Engineer: The target is a HIT family protein from Alphaproteobacteria.

Target sequence: MLIDKPIGRLTNFYLLGSIEPDRPAQSLVVPFRHMATLFELNSAEWAELGNALQVAKSFLDPFRPSGWTIGWNVGAIAGQEVFHAHLHVVARFAEEPTAGRGIHALFRTP

Starting nanobody: EVQLQASGGGLVQAGGSLRLSCAASGSGFYVAMWAWYRQSPGKERELVAKSLNGRISYADSVKGRFTISNDAAKNTVDLQMNSLKPEDTAVYYCNAVYLDTSGEFGPVEDVWGQGTQVTVSS

Computed backbone of the complex, before any changes:
């Protein structure tokens, strides 16, 4: 149906919206400068990231999410498939098959 | 600008049925979420049914009795309400969240229809 759509440009980042059938609704925060991971962001980029996150979230607010999963996949073993850094801002909903499952599942204790 | 036009409300006896419809006007957009809300006197507006990218959910109070469906070609959403109870009496509102498909940038917008009264008599 719909694929990634540009939703804004800031000084250091551009933002994409991703609204597709059978996939989580999300925004992506993507630096203009090429680097593979967030650990390579410079001071200006870090300073703007908070605003970029708020803009990314606001794209999804009209869907009235029940919660959020926000993060970076860093490296192939952690699920990074595109080696240009990007922050996922994922809207979560009570009706999803995976409701209640997030990053904490990686740290489950018996 | 997208506008929603709702219809189909009215008075019905308990156990009866009504079908609400809502149509989005305009072009150059894609509706990603349809929802029906209702508001009873003295209560907050509550979600009744939602269709988000084909994933459908219902409030517990209406499961099995109400069905949401949409027609992407017509940009319409319906709410079929069966086995109506006096507790379903409310003003019903349609809501759509849509994306502009015409430009490089487009905001995500939500829009609300005018309310339509549904009254279920005992």
């Amino acid at each position: 149906m719909l694929i990634d759509k540009p939703i804004g440009r800031l000084t250091n980042f551009y933002l994409l919206g991703s609204i597709e059938p059978d996939r989580p609704a999300q925004s992506l925060v993507v630096p203009f400068r090429h680097m593979a991971t967030l650990f390579e962001l410079n001071s200006a980029e870090w300073a703007e990231l908070g605003n970029a996150l708020q803009v990314a979230k606001s794209f999804l607010d009209p869907f009235r999410p029940s919660g959020w999963t926000i993060g970076w996949n860093v490296g192939a073993i952690a699920g990074q498939e595109v080696f240009h850094a990007h922050l996922h801002v994922v809207a979560r909903f009570a009706e999803e098959p995976t409701a209640g499952r997030g990053i904490h599942a990686l740290f489950r204790t018996p | 600008e997208v506008q929603l036009q709702a219809s189909g409300g009215g008075l019905v006896q308990a156990g009866g049925s009504l079908r609400l419809s809502c149509a989005a006007s305009g072009s150059g957009f894609y509706v990603a979420m349809w929802a029906w809300y209702r508001q009873s006197p003295g209560k907050e507006r509550e979600l009744v049914a939602k269709s988000l990218n084909g994933r459908i959910s219902y409030a517990d109070s209406v499961k099995g009795r109400f069905t949401i469906s949409n027609d992407a070609a017509k940009n319409t959403v319906d709410l079929q309400m069966n086995s109506l109870k006096p507790e379903d009496t409310a003003v019903y509102y349609c809501n759509a969240v849509y994306l502009d498909t015409s430009g490089e940038f487009g905001p995500v917008e939500d829009v609300w229809g005018q309310g339509t009264q549904v009254t279920v008599s005992s």

Analyst: Every structure and outcome here is predicted, and none is measured.

Engineer: What does S57G in the binder's CDR2 do?

Analyst: Predicted binding is about the same, so the starting design stays. Serine rests against target E95, while glycine only grazes it, which suggests that this contact contributes little.

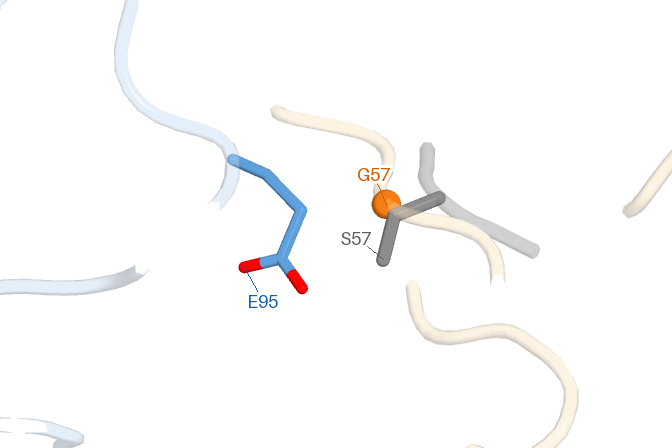
S57G beside target E95, with the old side chain in gray, the new in orange and target residues in blue. Only one of the repeated predictions is pictured each time, with dashes for its possible hydrogen bonds; only those that persist from model to model count as bonds in the text.

Engineer: What about F105I with V108E in CDR3?

Analyst: That mutant is a poorer predicted binder. Binder F105 lies along target P6 through R9, and V108 sits against target F59, P62 and F63. The mutant has no reliable placement. A charge beside that nonpolar patch may be costly, but so may losing the aromatic ring.

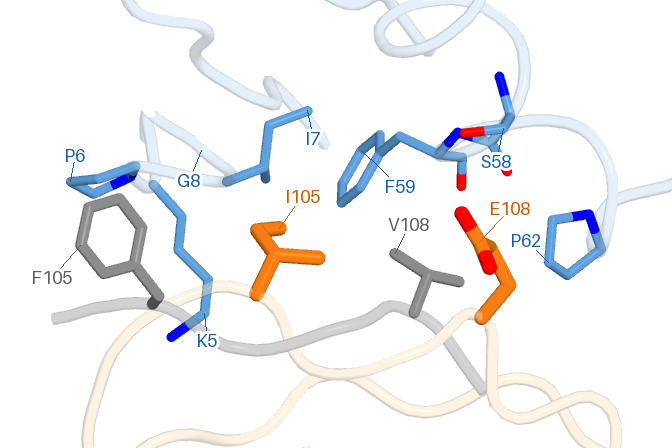
F105I and V108E, overlaid on the earlier design's pose, with target K5 through G8, S58, F59 and P62.

Engineer: And V97I, also in CDR3?

Analyst: It underperforms in silico. Valine nestles against target P62 and F63, and with isoleucine the binding arrangement becomes uncertain. Both are hydrophobic and branched, so even one extra carbon may be hard to accommodate.

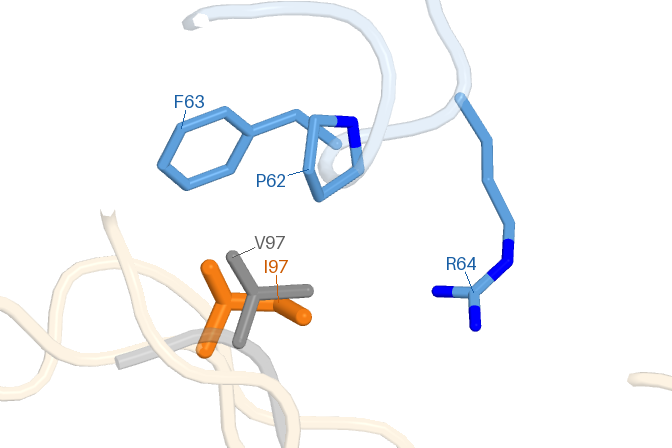
V97I with target P62, F63 and R64.

Engineer: How does V97L compare with the starting design?

Analyst: It is expected to be a far weaker binder. No dependable pose shows whether leucine keeps valine's contacts with target P62 and F63. It branches farther from the backbone, so shape seems to matter beyond hydrophobicity.

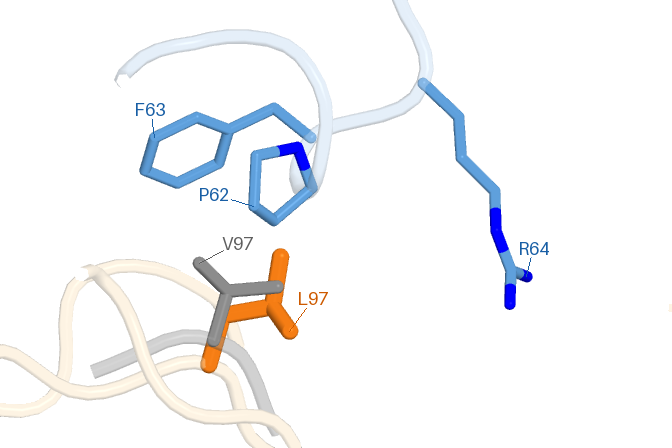
V97L beside target P62, F63 and R64.

Engineer: Suppose V97H comes with F105L?

Analyst: The pair is a much poorer predicted binder. It alters both the residue against target P62 and F63 and the one along target P6 through R9, and the new contacts are unresolved. Histidine's bulk and polarity could be responsible, though its effect isn't isolated.

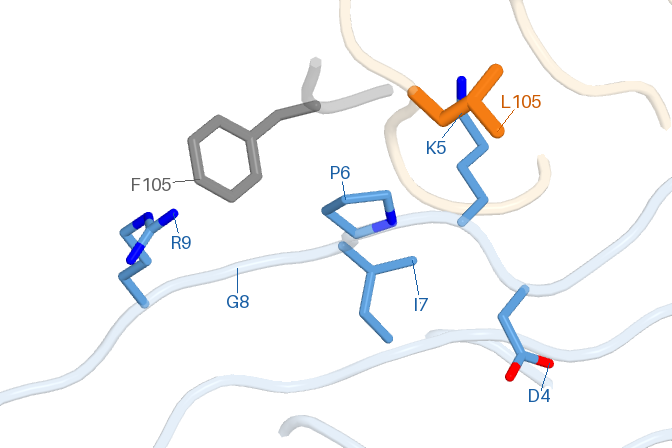
F105L, superimposed on the earlier design's pose, with target D4 through R9.

Engineer: What happens with N95Q, at the base of CDR3?

Analyst: Weaker binding is expected. Asparagine hydrogen-bonds to target R64, whereas the glutamine mutant cannot be placed with confidence. The same amide on a longer arm may fit this spot less well.

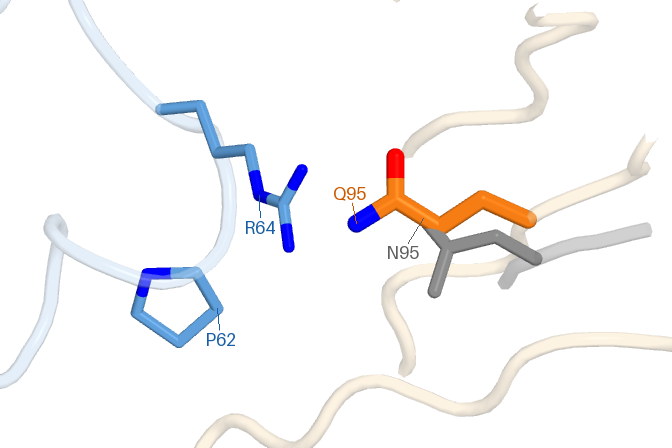
N95Q with target P62 and R64.

Engineer: And L52A in CDR2?

Analyst: This mutant underperforms the starting design in silico. Leucine contacts the rings of target F63 and F93. Alanine is probably too short to cover them, although its pose is too uncertain to confirm that.

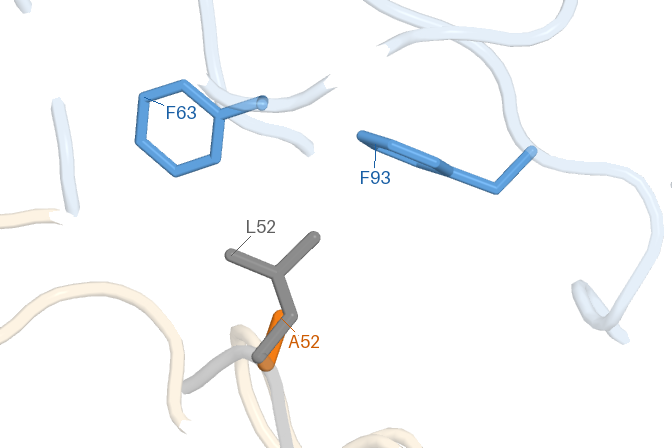
L52A beside target F63 and F93.

Engineer: How about Y30F in CDR1 together with V97H?

Analyst: It is a far poorer predicted binder. Originally Y30 leans on target M1 and L2, and V97 on target P62 and F63; the mutant has no trustworthy arrangement. V97H is the suspect, given the other changes at 97, but losing tyrosine's hydroxyl could also matter.

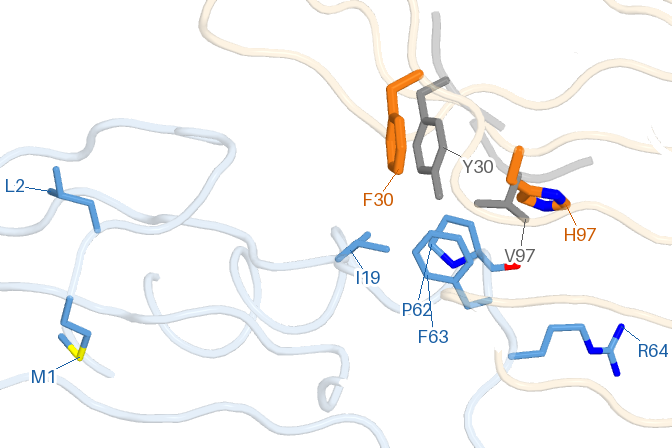
V97H and Y30F with target M1, L2, I19, P62, F63 and R64.

Engineer: What do Y30R and the CDR2 change N53L give?

Analyst: They give a better predicted binder, which becomes the best design so far. Arginine only brushes target M1 and L2, where tyrosine was packed. Leucine gives up asparagine's hydrogen bond to the target E20 backbone, still touches E20 and P21, and reaches I19. That added nonpolar contact may outweigh the losses, but neither change is tested alone.

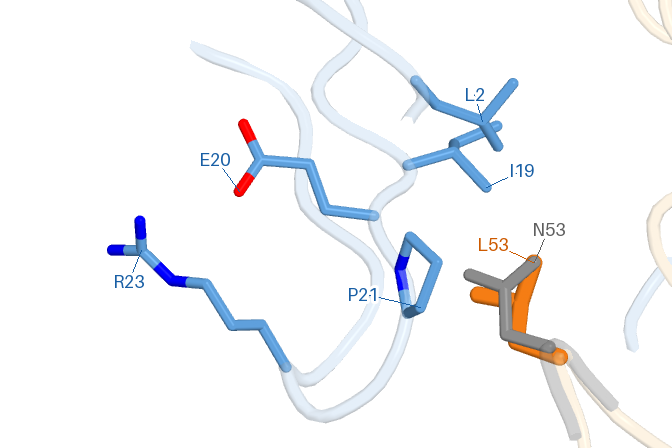
N53L with target L2, I19, E20, P21 and R23.

Engineer: On that design, what does G106E in CDR3 do?

Analyst: It outperforms its parent in silico and is carried forward. The backbone hydrogen bond with target P6 remains, and the new side chain lies against target K5, although binder L99 loses contact with target L2. Packing on the lysine plausibly helps; no salt bridge is predicted despite the opposite charges.

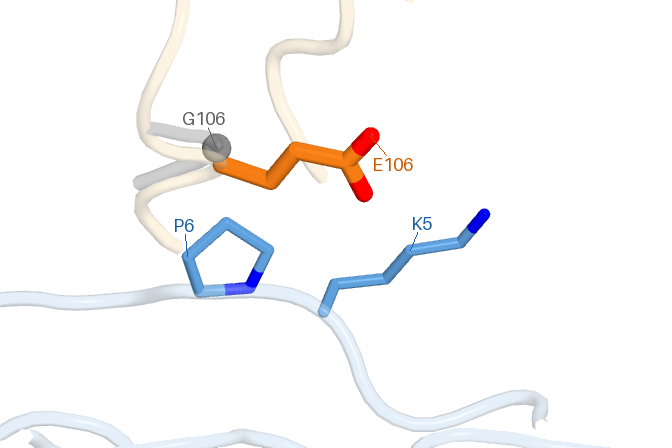
G106E beside target K5 and P6.

Engineer: And L52F?

Analyst: It is level with the best design so far in silico, so leucine stays. Phenylalanine keeps the contacts with target F63 and F93 and adds A25. Taken with L52A, this suggests that the position needs hydrophobic bulk and leucine already supplies enough.

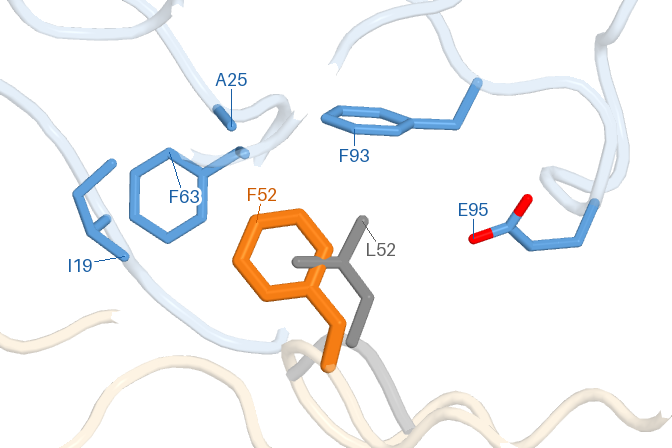
L52F with target I19, A25, F63, F93 and E95.

Engineer: What about M33Q in CDR1, plus E104R, F105I and E106A in CDR3?

Analyst: Expected binding hardly moves, and the set is not kept. Q33 touches target F63 as methionine does, and A106 preserves the contacts with target K5 and P6. Position 104 loses its salt bridge to target R9, merely skimming K5 and P6, while I105 retains only target I7 and R9.

Elsewhere, binder N95 loses its bond to target R64, binder R30 and L99 gain contact with target M1, and binder R55 bonds to the target P21 backbone. Gains and losses may cancel.

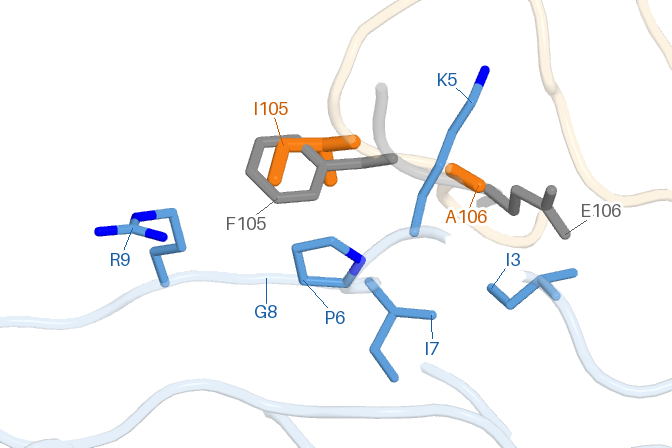
F105I and E106A with target I3 and K5 through R9.

Engineer: How do L53R and S57T fare?

Analyst: Together they make a poorer predicted binder. Leucine rests on target I19 and E20; arginine hydrogen-bonds to the backbone of target I19, E20 and R23 and touches I19, P21 and A25. Threonine loosens the contact with target E95, and binder L99 picks up target F59. These mostly richer contacts don't explain the decline.

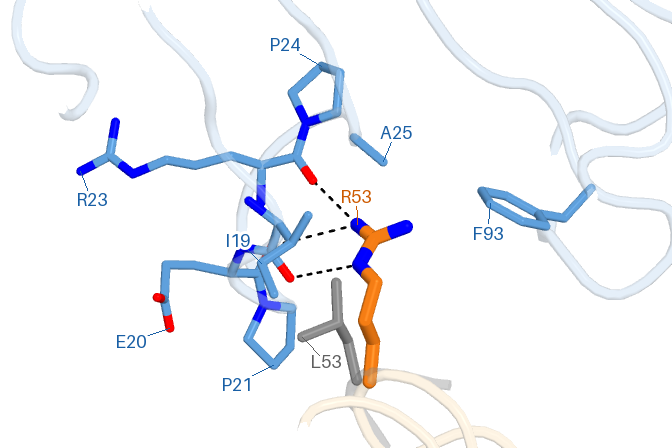
L53R with target I19, E20, P21, R23, P24, A25 and F93.

Engineer: What is the effect of V97M?

Analyst: The mutant underperforms by a wide margin in silico. Valine's fit against target P62 and F63 gives way to an undetermined pose. Even a flexible hydrophobic chain seems unsuitable when it is longer than valine.

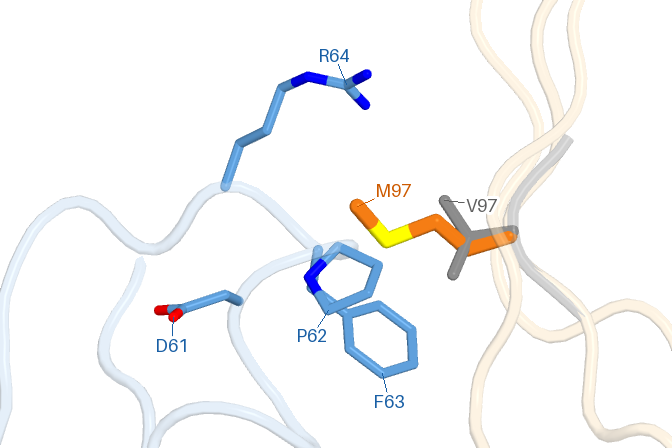
V97M, placed on the earlier design's pose, with target D61 through R64.

Engineer: And M33H, L53N, V97I and F105G together?

Analyst: Expect a much weaker binder. The replaced residues contact target F63, P62, I19, E20 and the P6 to R9 stretch, and no convincing complex emerges without them. V97I is unfavorable alone in the starting design, and glycine removes a whole ring at 105, but the blame can't be divided.

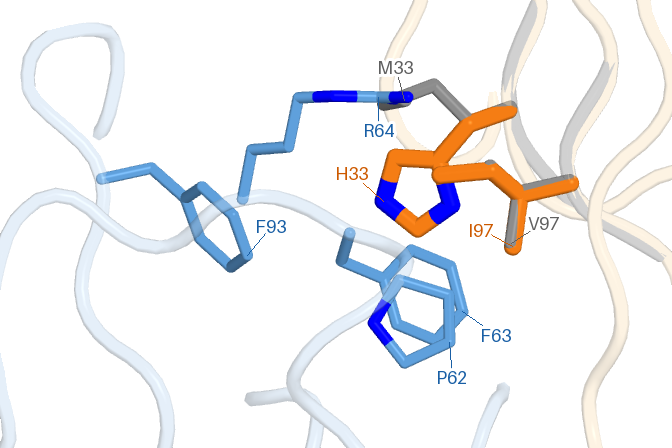
V97I and M33H, overlaid on the earlier design's pose, with target P62, F63, R64 and F93.

Engineer: What about V31I in CDR1 with S57R?

Analyst: It is a comparable predicted binder, so neither change is adopted here. Position 31 has no consistent target contact with either side chain. Arginine sits against target E95 as serine does, without forming a salt bridge.

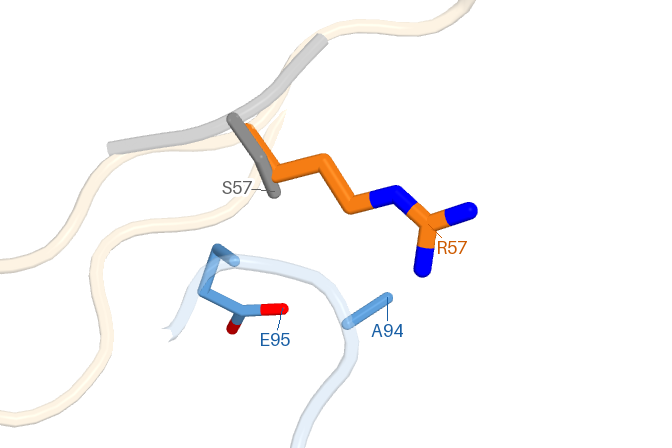
S57R beside target A94 and E95.

Engineer: What comes of E106A with P107T in CDR3?

Analyst: This is a far better predicted binder and the new best design so far. Alanine keeps the packing on target K5 and the backbone bond with P6, so a negative charge appears unnecessary. Threonine, like proline, scarcely reaches target F59.

Binder L53 gains a backbone bond with target D22 and binder T101 settles against target K5, while binder L99 leaves target I19. Replacing the rigid proline might let the loop adjust, but the local contacts don't explain so large a gain, and neither change is isolated.

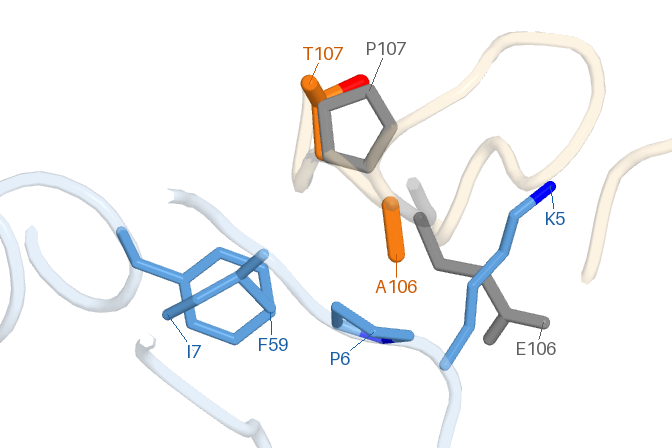
E106A and P107T with target K5, P6, I7 and F59.

Engineer: From there, how about M33Q and S57R, with S102G and E109G in CDR3?

Analyst: The mutant is expected to be a stronger binder, and all four changes are kept. Glutamine preserves methionine's packing on target F63 and adds a hydrogen bond to its backbone. Position 57 still meets target E95, 102 still grazes target K5, and 109 still lacks a steady partner.

Binder L99 gains target M1 and F59, and binder D110 gains target P62, while the bonds from binder L53 to target D22 and binder N95 to target R64 disappear. Glutamine's new bond may help, though the credit belongs to the set.

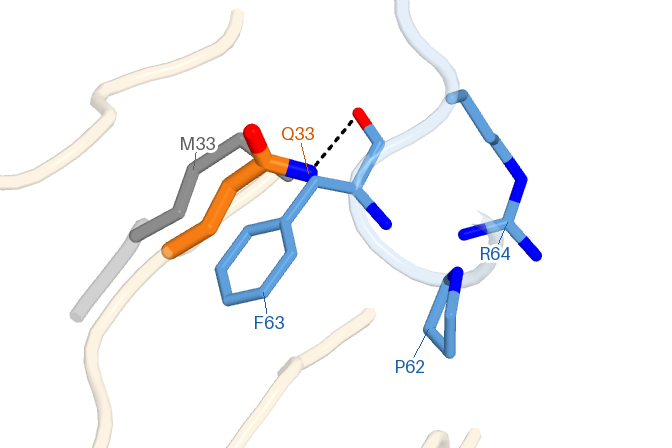
M33Q with target P62, F63 and R64.

Engineer: And K50F in CDR2 with V97L?

Analyst: In silico, that underperforms the best design so far. Phenylalanine touches target E95 but cannot make lysine's salt bridge, although binder R57 now forms one. Leucine keeps valine's contacts with target P62 and F63. Binder R30 trades target M1 and L2 for a bond to the I19 backbone, and binder A32 loses target M1. Either change could be costly, and V97L is already unfavorable alone in the starting design.

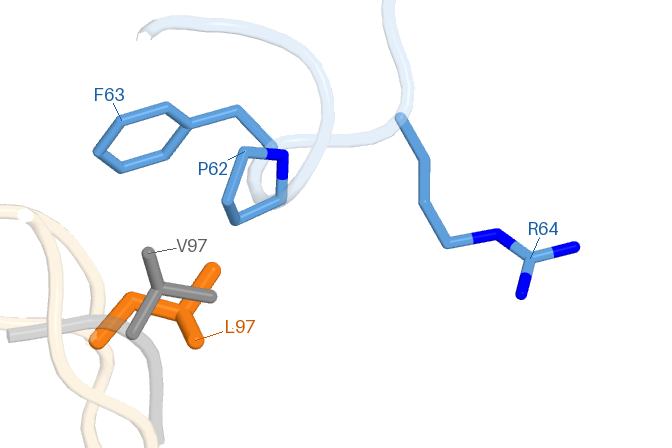
V97L near target P62, F63 and R64.

Engineer: Which design is best overall?

Analyst: The one carrying Y30R, M33Q, N53L, S57R, S102G, G106A, P107T and E109G. It is a far better predicted binder than the start, with a confidently modelled interface.

Its sequence: EVQLQASGGGLVQAGGSLRLSCAASGSGFRVAQWAWYRQSPGKERELVAKSLLGRIRYADSVKGRFTISNDAAKNTVDLQMNSLKPEDTAVYYCNAVYLDTGGEFATVGDVWGQGTQVTVSS

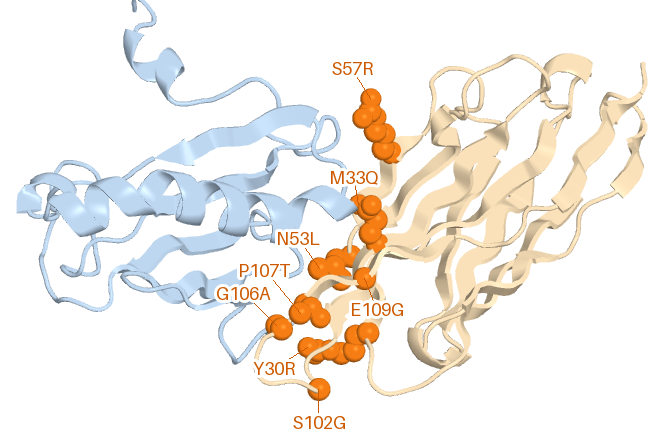
The whole final complex, with the target in pale blue, the binder in pale orange and side chains that differ from the start as orange spheres.

Engineer: What does this target want from a binder?

Analyst: The predictions favor closely fitted nonpolar side chains on target F59, P62, F63 and F93. Binder position 97 prefers valine to every alternative tried, 52 takes leucine or phenylalanine, and L99 and V108 complete the patch. Glutamine at 33 can both pack and hydrogen-bond there.

Along target K5 to R9, the favored design uses F105 and an alanine at 106 that touches K5 while its backbone bonds to P6, followed by T107. Binder L53 covers target I19 to P21, and binder R30 meets target M1 and L2. Salt bridges join binder K50, E104 and D110 to target E95, R9 and R64, respectively, while position 57 tolerates glycine, serine or arginine.

The predictions argue against enlarging 97, shrinking 52 to alanine or lengthening 95 to glutamine. They also caution against V108E, L53R and K50F, though each appears only alongside another change.